Redesigning a minibinder for a bacterial thioesterase domain-containing protein

The target is a bacterial thioesterase domain-containing protein, or possibly one domain of it: MDTPWPAMEGAHSPFISFIGGRLEEARPGYARISLRGVPALADAWGRMHAGAITAIMDSAVGAALGHLKVQRGRGTAPQATIAMDVSFVAPAASDDELVAEGRVVELDRNVAHGEAELRRRDGSLIARGSFVFVVGEGGRWPRPT

The starting binder is: SDEEKLAERKEELNDIVDMLFSAEDLDDLEEVEEAAEDLLEKVEALPERISRGLAKKVRALLDAVRSLVAEAEAQR

All structures and changes in binding described here are computed predictions, not measurements.

Problem. Is Asn14→Thr/Gln75→Tyr in the binder a neutral change for predicted binding?

Solution. No, it is predicted to be very detrimental. In helix 1, Asn14 hydrogen-bonds to the backbone of target Asp108 and Asn110 and to the Asp108 side chain, while Gln75 in helix 3 only grazes the target. The variant cannot be placed reliably. Branched threonine may fit poorly against that backbone, though the tyrosine could share the blame. The starting binder remains the working design, on which the next round builds.

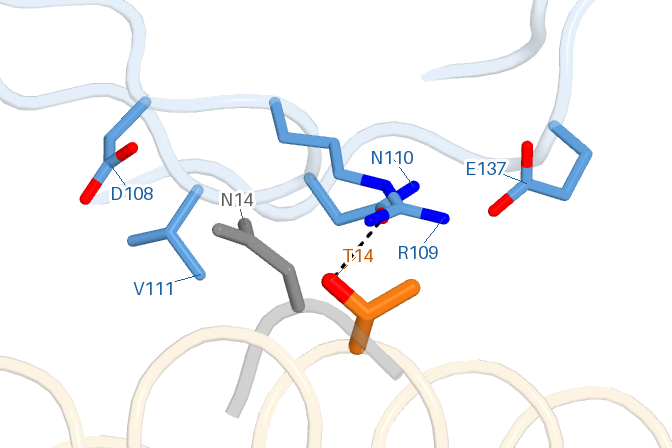
Asn14→Thr, with the old side chain gray, the new one orange, and target residues including Asp108, Arg109 and Asn110 blue. Only one of the repeated predictions is pictured each time, with dashes for its possible hydrogen bonds; a bond that most other predictions lack is treated as absent in the text.

Problem. Determine whether predicted binding rises after Lys10→Pro/Asp15→Lys/Leu20→Lys/Ala23→Phe.

Solution. No, it falls steeply, and no convincing complex is modelled. Binder Asp15 forms a salt bridge with target Arg109, which lysine would repel, and Leu20 rests against target Trp141 and Pro142, a poor setting for a charge. Lys10 and Ala23 hardly reach the target, but proline may distort helix 1. All four replacements are dropped.

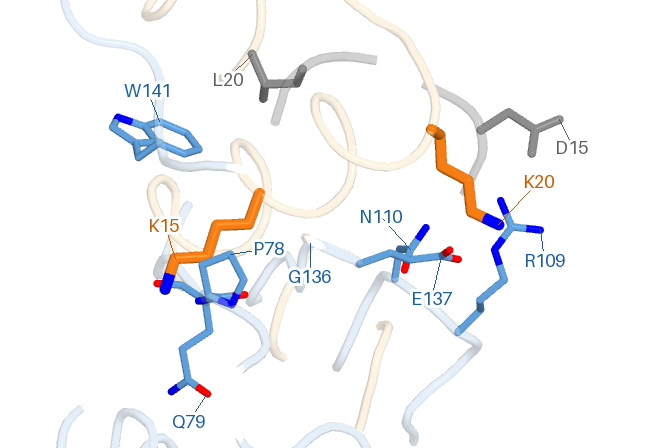
Leu20→Lys/Asp15→Lys laid onto the earlier pose, near target Arg109, Asn110 and Trp141.

Problem. Does Leu20→Asn/Ala64→Met hurt predicted binding?

Solution. Yes, badly, so the pair is discarded. Binder Leu20 and Ala64 meet target Trp141 from helices 1 and 3, and the variant finds no dependable position. Polar asparagine may cover the ring poorly, or the long methionine may crowd it.

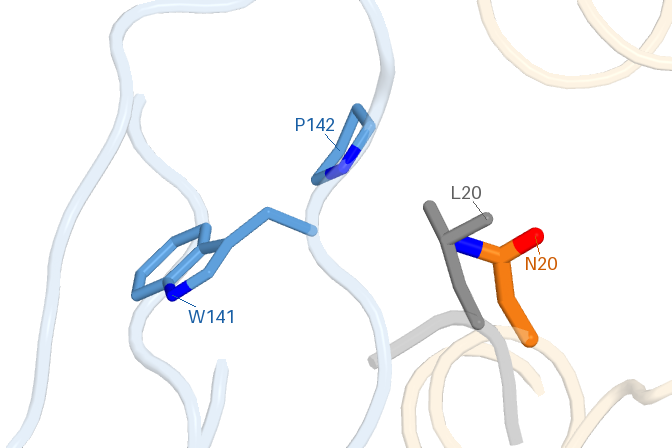
Leu20→Asn beside target Trp141 and Pro142.

Problem. Is Glu8→Ala/Arg49→Lys/Arg52→Gln/Leu68→His neutral as far as binding goes?

Solution. No, it is predicted to be detrimental and is not kept. Of these binder positions, only 68 steadily touches the target. Histidine preserves leucine's contacts with target Trp141 and Pro142 and adds a hydrogen bond to the tryptophan, while binder Gln75 gains one to the backbone of target Thr145. These gains do not explain the decline; perhaps burying a polar ring costs more than they repay.

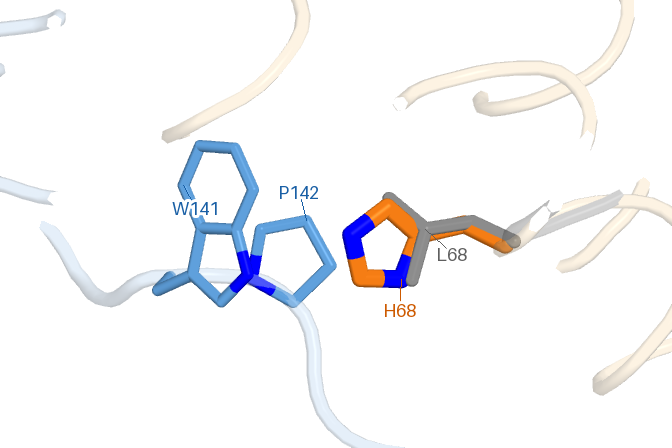
Leu68→His beside target Trp141 and Pro142.

Problem. Determine whether predicted binding rises after Asn14→Ser/Ala64→Val.

Solution. Yes, it rises, and both replacements enter the working design. Ser14 gives up the bond to the side chain of target Asp108 but keeps those to the Asp108 and Asn110 backbone. Val64 reaches target Ile82 as well as Trp141. Binder Lys10 also gains a salt bridge to target Glu106, and binder Glu11 a backbone hydrogen bond to target Arg109. Serine may let helix 1 settle closer while valine fills a hydrophobic gap, but their contributions cannot be separated.

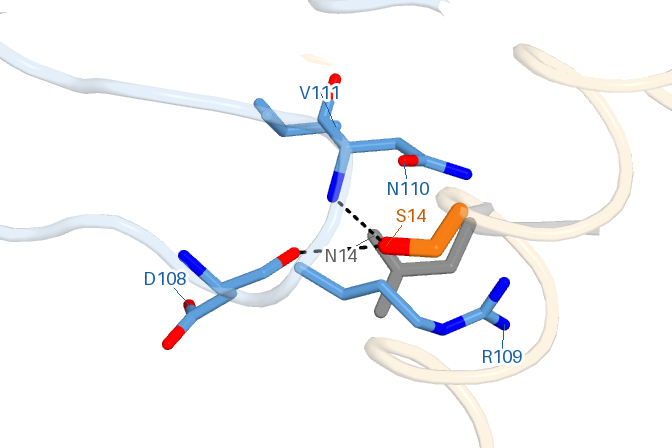
Asn14→Ser beside target Asp108, Arg109 and Asn110.

Problem. Does Phe21→Asp/Lys57→Asn hurt binding?

Solution. Yes, the predicted damage is severe, and neither is kept. Binder Phe21 nestles among target Pro78, Val134, Val135, Gly136, Arg140 and Trp141, with a backbone-to-backbone hydrogen bond to Arg140. Binder Lys57 pairs with target Glu106 and lies against Val132. No credible complex remains, plausibly because aspartate cannot fill the ring's place and asparagine cannot form the salt bridge.

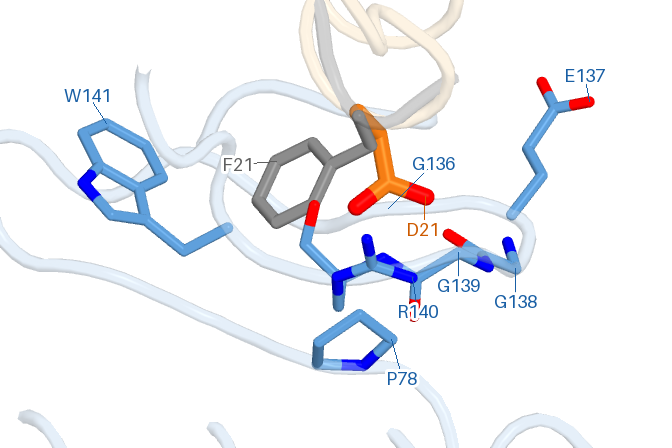
Phe21→Asp laid onto the earlier pose, near target Pro78, Gly136, Arg140 and Trp141.

Problem. Is Asp15→Lys/Lys57→Tyr/Leu68→Tyr/Glu71→Asn a neutral change?

Solution. No, predicted binding is far weaker, and the working design stands. The replacements remove the charges that pair with target Arg109 and Glu106 and alter the side chains lying against target Pro142 and Pro144. Lost salt bridges are a reasonable suspect, but the variant's placement is too uncertain to tell.

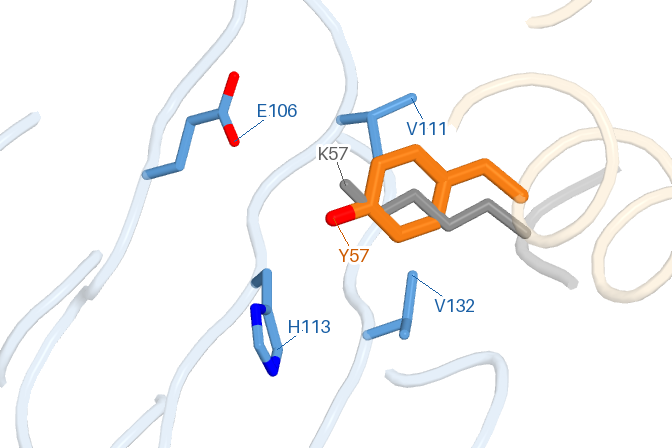
Lys57→Tyr near target Glu106, His113 and Val132.

Problem. Determine whether predicted binding rises after Phe21→Asp/Glu24→Asp/Lys56→Arg/Val64→Phe.

Solution. No, it falls sharply, with no trustworthy bound arrangement, and the set is dropped. Charge is conserved at binder Glu24, a peripheral loop residue, and at Lys56, the salt-bridge partner of target Asp85. Likelier causes are losing the Phe21 ring and forcing a bulky one between target Ile82 and Trp141.

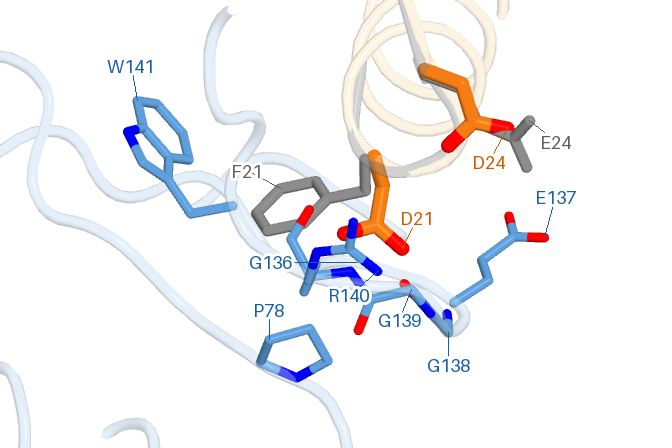
Phe21→Asp/Glu24→Asp laid onto the earlier pose, with target Pro78, Arg140 and Trp141.

Problem. Does Leu20→Val/Ser22→Lys/Glu48→Arg/Leu68→Phe hurt predicted binding?

Solution. No, it helps, and all four are carried forward. In the working design, Leu68 touches only target Pro142, whereas phenylalanine covers Trp141 too. Binder Val20 retains leucine's contacts with both, and Gln75 gains a hydrogen bond to target Thr145. Binder positions 22 and 48 make no lasting contact before or after. Better nonpolar packing around the tryptophan is a plausible explanation, though no replacement is tested alone.

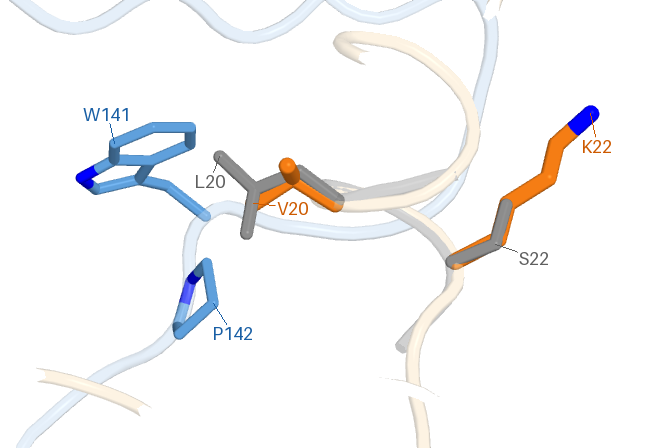
Leu20→Val/Ser22→Lys with target Trp141 and Pro142.

Problem. Is Asp27→Glu/Ser67→Gly neutral as far as binding goes?

Solution. Yes, it is predicted to be about neutral. Neither position engages the target steadily with either residue. Glycine can loosen a helix, but no clear penalty appears here. The working design is unchanged.

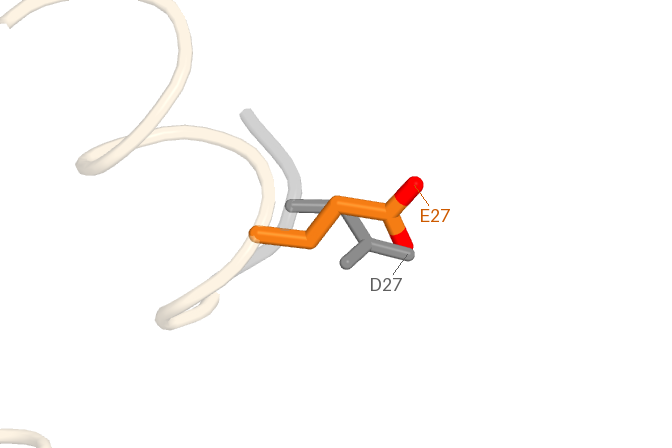
Asp27→Glu, with no target residue near enough to draw.

Problem. Determine whether predicted binding rises after Val32→Ile/Glu41→Ala.

Solution. No, it stays roughly flat, and the pair is not adopted. Both positions lie in binder helix 2, off the interface before and after. Binder Glu71 loses its contact with target Pro144, apparently at little cost.

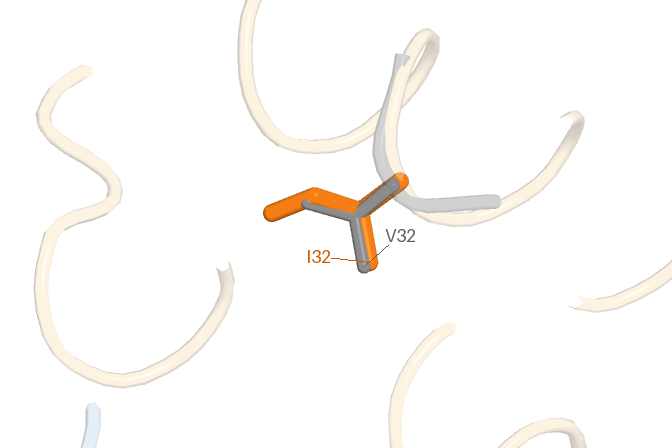
Val32→Ile, with no target residue near enough to draw.

Problem. Does Glu11→Leu/Glu71→Asp hurt predicted binding?

Solution. Yes, greatly, so it is set aside. Binder Glu11 holds target Arg109 through a salt bridge and a backbone hydrogen bond, whereas leucine merely brushes it. Binder Asp18 also loses contact with target Glu137. Since Asp71 still meets target Pro144, the weakened hold on the arginine seems the likelier cause.

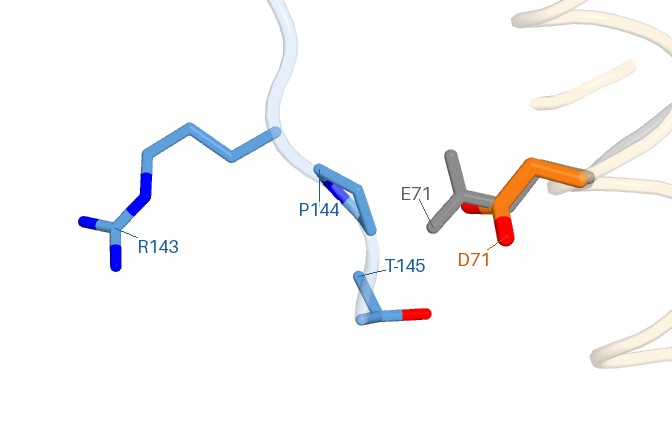
Glu71→Asp near target Arg143, Pro144 and Thr145.

Problem. Is Asp15→Ile/Glu71→Met a neutral change?

Solution. No, it is highly detrimental to modelled binding and is rejected. Met71 keeps the contact with target Pro144, but Ile15 loses the salt bridge to target Arg109 and offers nothing in its place. Backbone hydrogen bonds from binder Glu11 and Ser14 to target Arg109 and Asn110 also disappear, suggesting that Asp15 helps seat helix 1 along this loop.

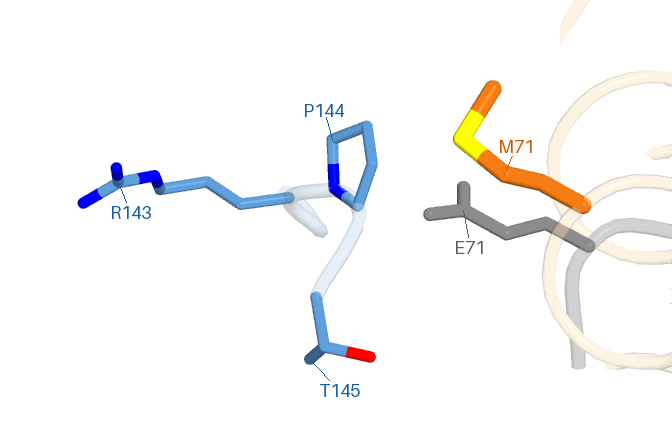
Glu71→Met near target Arg143, Pro144 and Thr145.

Problem. Determine whether predicted binding rises after Asp63→Asn/Gln75→Ala.

Solution. Yes, it rises, and both join the working design. Binder position 63 has no steady target contact either way, and Ala75 trades a hydrogen bond to target Thr145 for a glancing touch. Binder Lys10 loses its salt bridge to target Glu106, and binder Glu71 its packing against target Pro144. The contacts do not account for this gain.

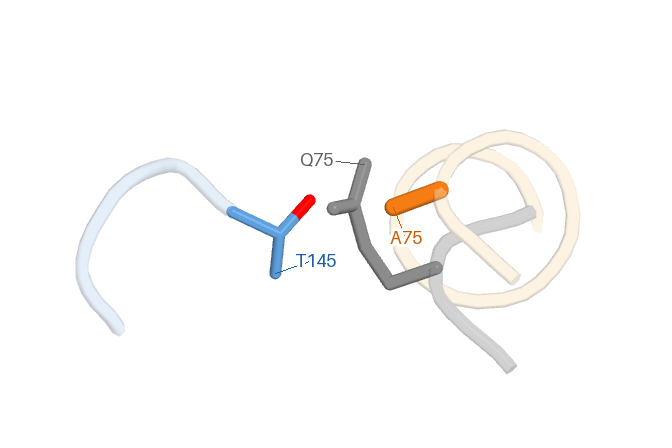
Gln75→Ala beside target Thr145.

Problem. Does Ala60→Asn/Leu61→Ala hurt binding?

Solution. Yes, a large loss is predicted, and neither is retained. Both original residues, in helix 3, press against Ile82 on a target strand. The variant has no well-defined placement, possibly because a polar amide and a shortened side chain leave that hydrophobic surface poorly covered.

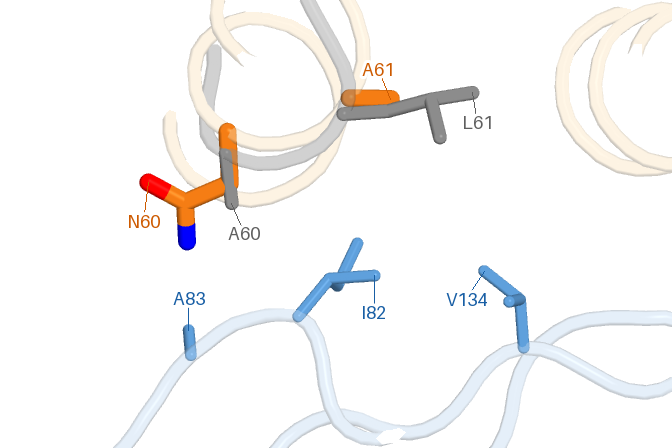
Ala60→Asn/Leu61→Ala near target Ile82, Ala83 and Val134.

Problem. Is Lys10→Thr/Ser14→Leu/Val20→Ile/Lys56→Trp neutral for predicted binding?

Solution. No, it is strongly detrimental, yields no reliable complex and is dropped. Leucine lacks the hydroxyl with which Ser14 can bond to the target backbone, and tryptophan cannot form a salt bridge with target Asp85. The replacements at 10, beside target Asp108, and at 20, beside target Trp141, look milder but cannot be cleared.

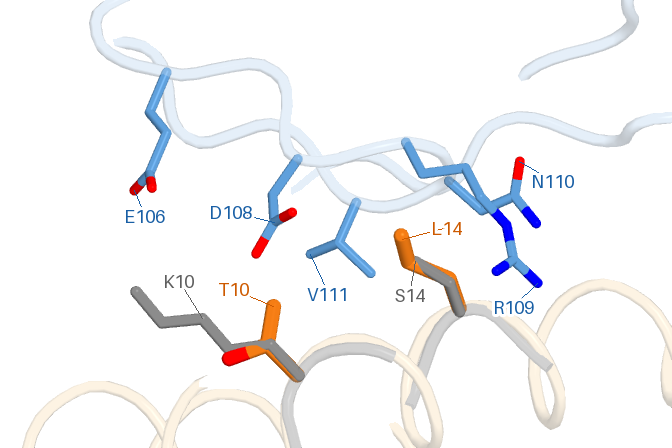
Ser14→Leu/Lys10→Thr laid onto the earlier pose, near target Glu106, Asp108, Arg109 and Asn110.

Problem. Determine whether predicted binding rises after Asp15→Gly/Phe21→Gln/Leu61→Ile/Phe68→Leu.

Solution. No, it falls a long way, and the working design stays. The binder shifts: its Gln21 only skims target Trp141 and Pro142, and its Leu68 meets Pro144 instead of that pair, although Ile61 still touches target Ile82. Binder positions 11 and 15 lose their salt bridges to target Arg109. New ones, from binder Asp18 to that arginine and binder Lys10 to target Glu106, apparently cannot make up for these losses and the missing aromatic packing.

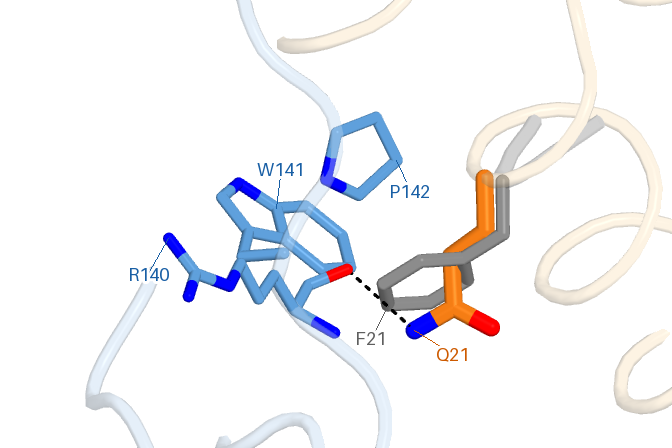
Phe21→Gln, with the old binder laid onto the new pose, near target Arg140, Trp141 and Pro142.

Problem. Does Leu13→Phe/Phe21→Ala/Glu71→Asp/Ala75→Val hurt predicted binding?

Solution. Yes, severely; the variant cannot be positioned with confidence and is discarded. Binder positions 71 and 75 scarcely touch the target, so suspicion falls on helix 1. Alanine would leave the Phe21 site largely empty, and a ring replacing Leu13 may crowd its partner, target Val111.

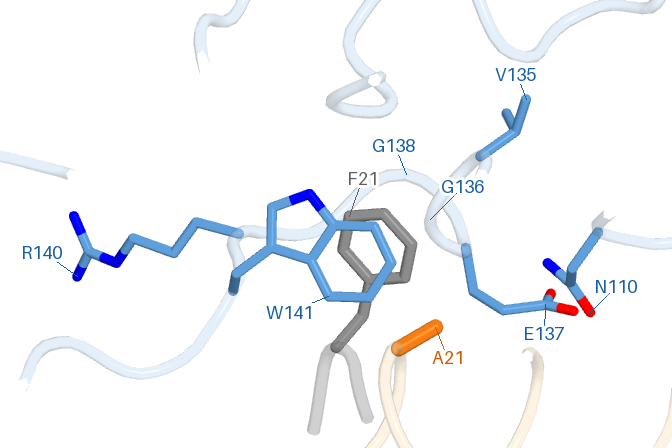
Phe21→Ala near target Val135, Gly136, Arg140 and Trp141.

Problem. Is Ser14→Asn/Glu71→Phe a neutral change?

Solution. No, predicted binding is much weaker, and the pair is not kept. Asn14 retains the backbone bonds and regains its bond to the side chain of target Asp108, while binder Lys10 loses contact with that aspartate. Phe71 lies against target Pro144, which glutamate only grazed. Asparagine is tolerated in the starting binder, and these contacts do not explain so large a drop.

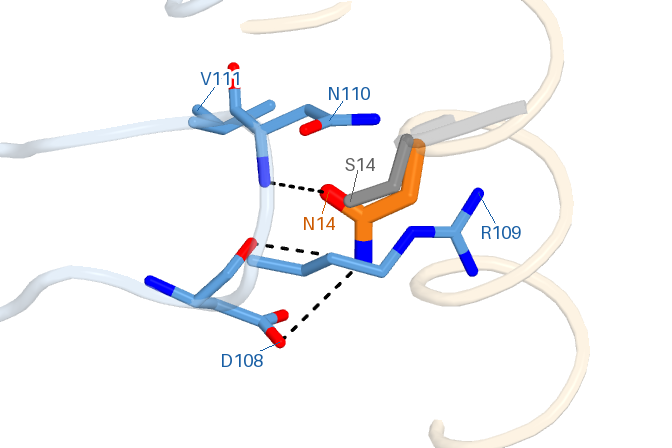
Ser14→Asn beside target Asp108, Arg109 and Asn110.

The best design overall carries Asn14→Ser/Leu20→Val/Ser22→Lys/Glu48→Arg/Asp63→Asn/Ala64→Val/Leu68→Phe/Gln75→Ala. Its interface is confidently modelled, and it is predicted to bind far better than the start. Its sequence is: SDEEKLAERKEELSDIVDMVFKAEDLDDLEEVEEAAEDLLEKVEALPRRISRGLAKKVRALLNVVRSFVAEAEAAR

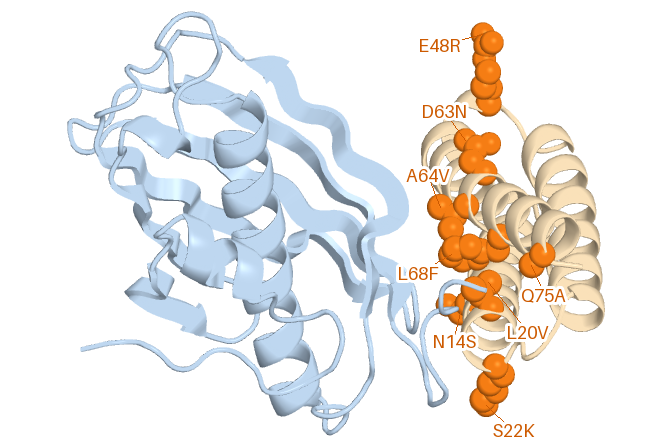
The final complex, with the target pale blue, the binder pale orange and side chains that differ from the start as orange spheres.

What does this target want from a binder? Every round combines replacements, so preferences at single positions are inferences. The predictions favor a hydrophobic core built from helices 1 and 3. Binder Phe21 fills the site bounded by target Pro78, Val134 and Trp141, and every variant lacking it fares far worse. Binder Val20, Val64 and Phe68 surround the same tryptophan, Ala60 and Leu61 cover target Ile82, and Leu13 and Val17 meet target Val111 and Val134. Moderate size seems to suit position 64, and a nonpolar ring position 68.

Around that core, the predictions favor a small hydrogen-bonding serine at binder position 14, acidic side chains at 11 and 15 for target Arg109, and lysines at 56 and 57 for target Asp85 and Glu106. They argue against polar residues in the core, bulk at 64, and branched or hydrophobic residues at 14. Binder Glu71 is safest left alone, since every round replacing it fares poorly, although its own role is unclear. An extra hydrogen bond at the rim is, by itself, no assurance of better predicted binding.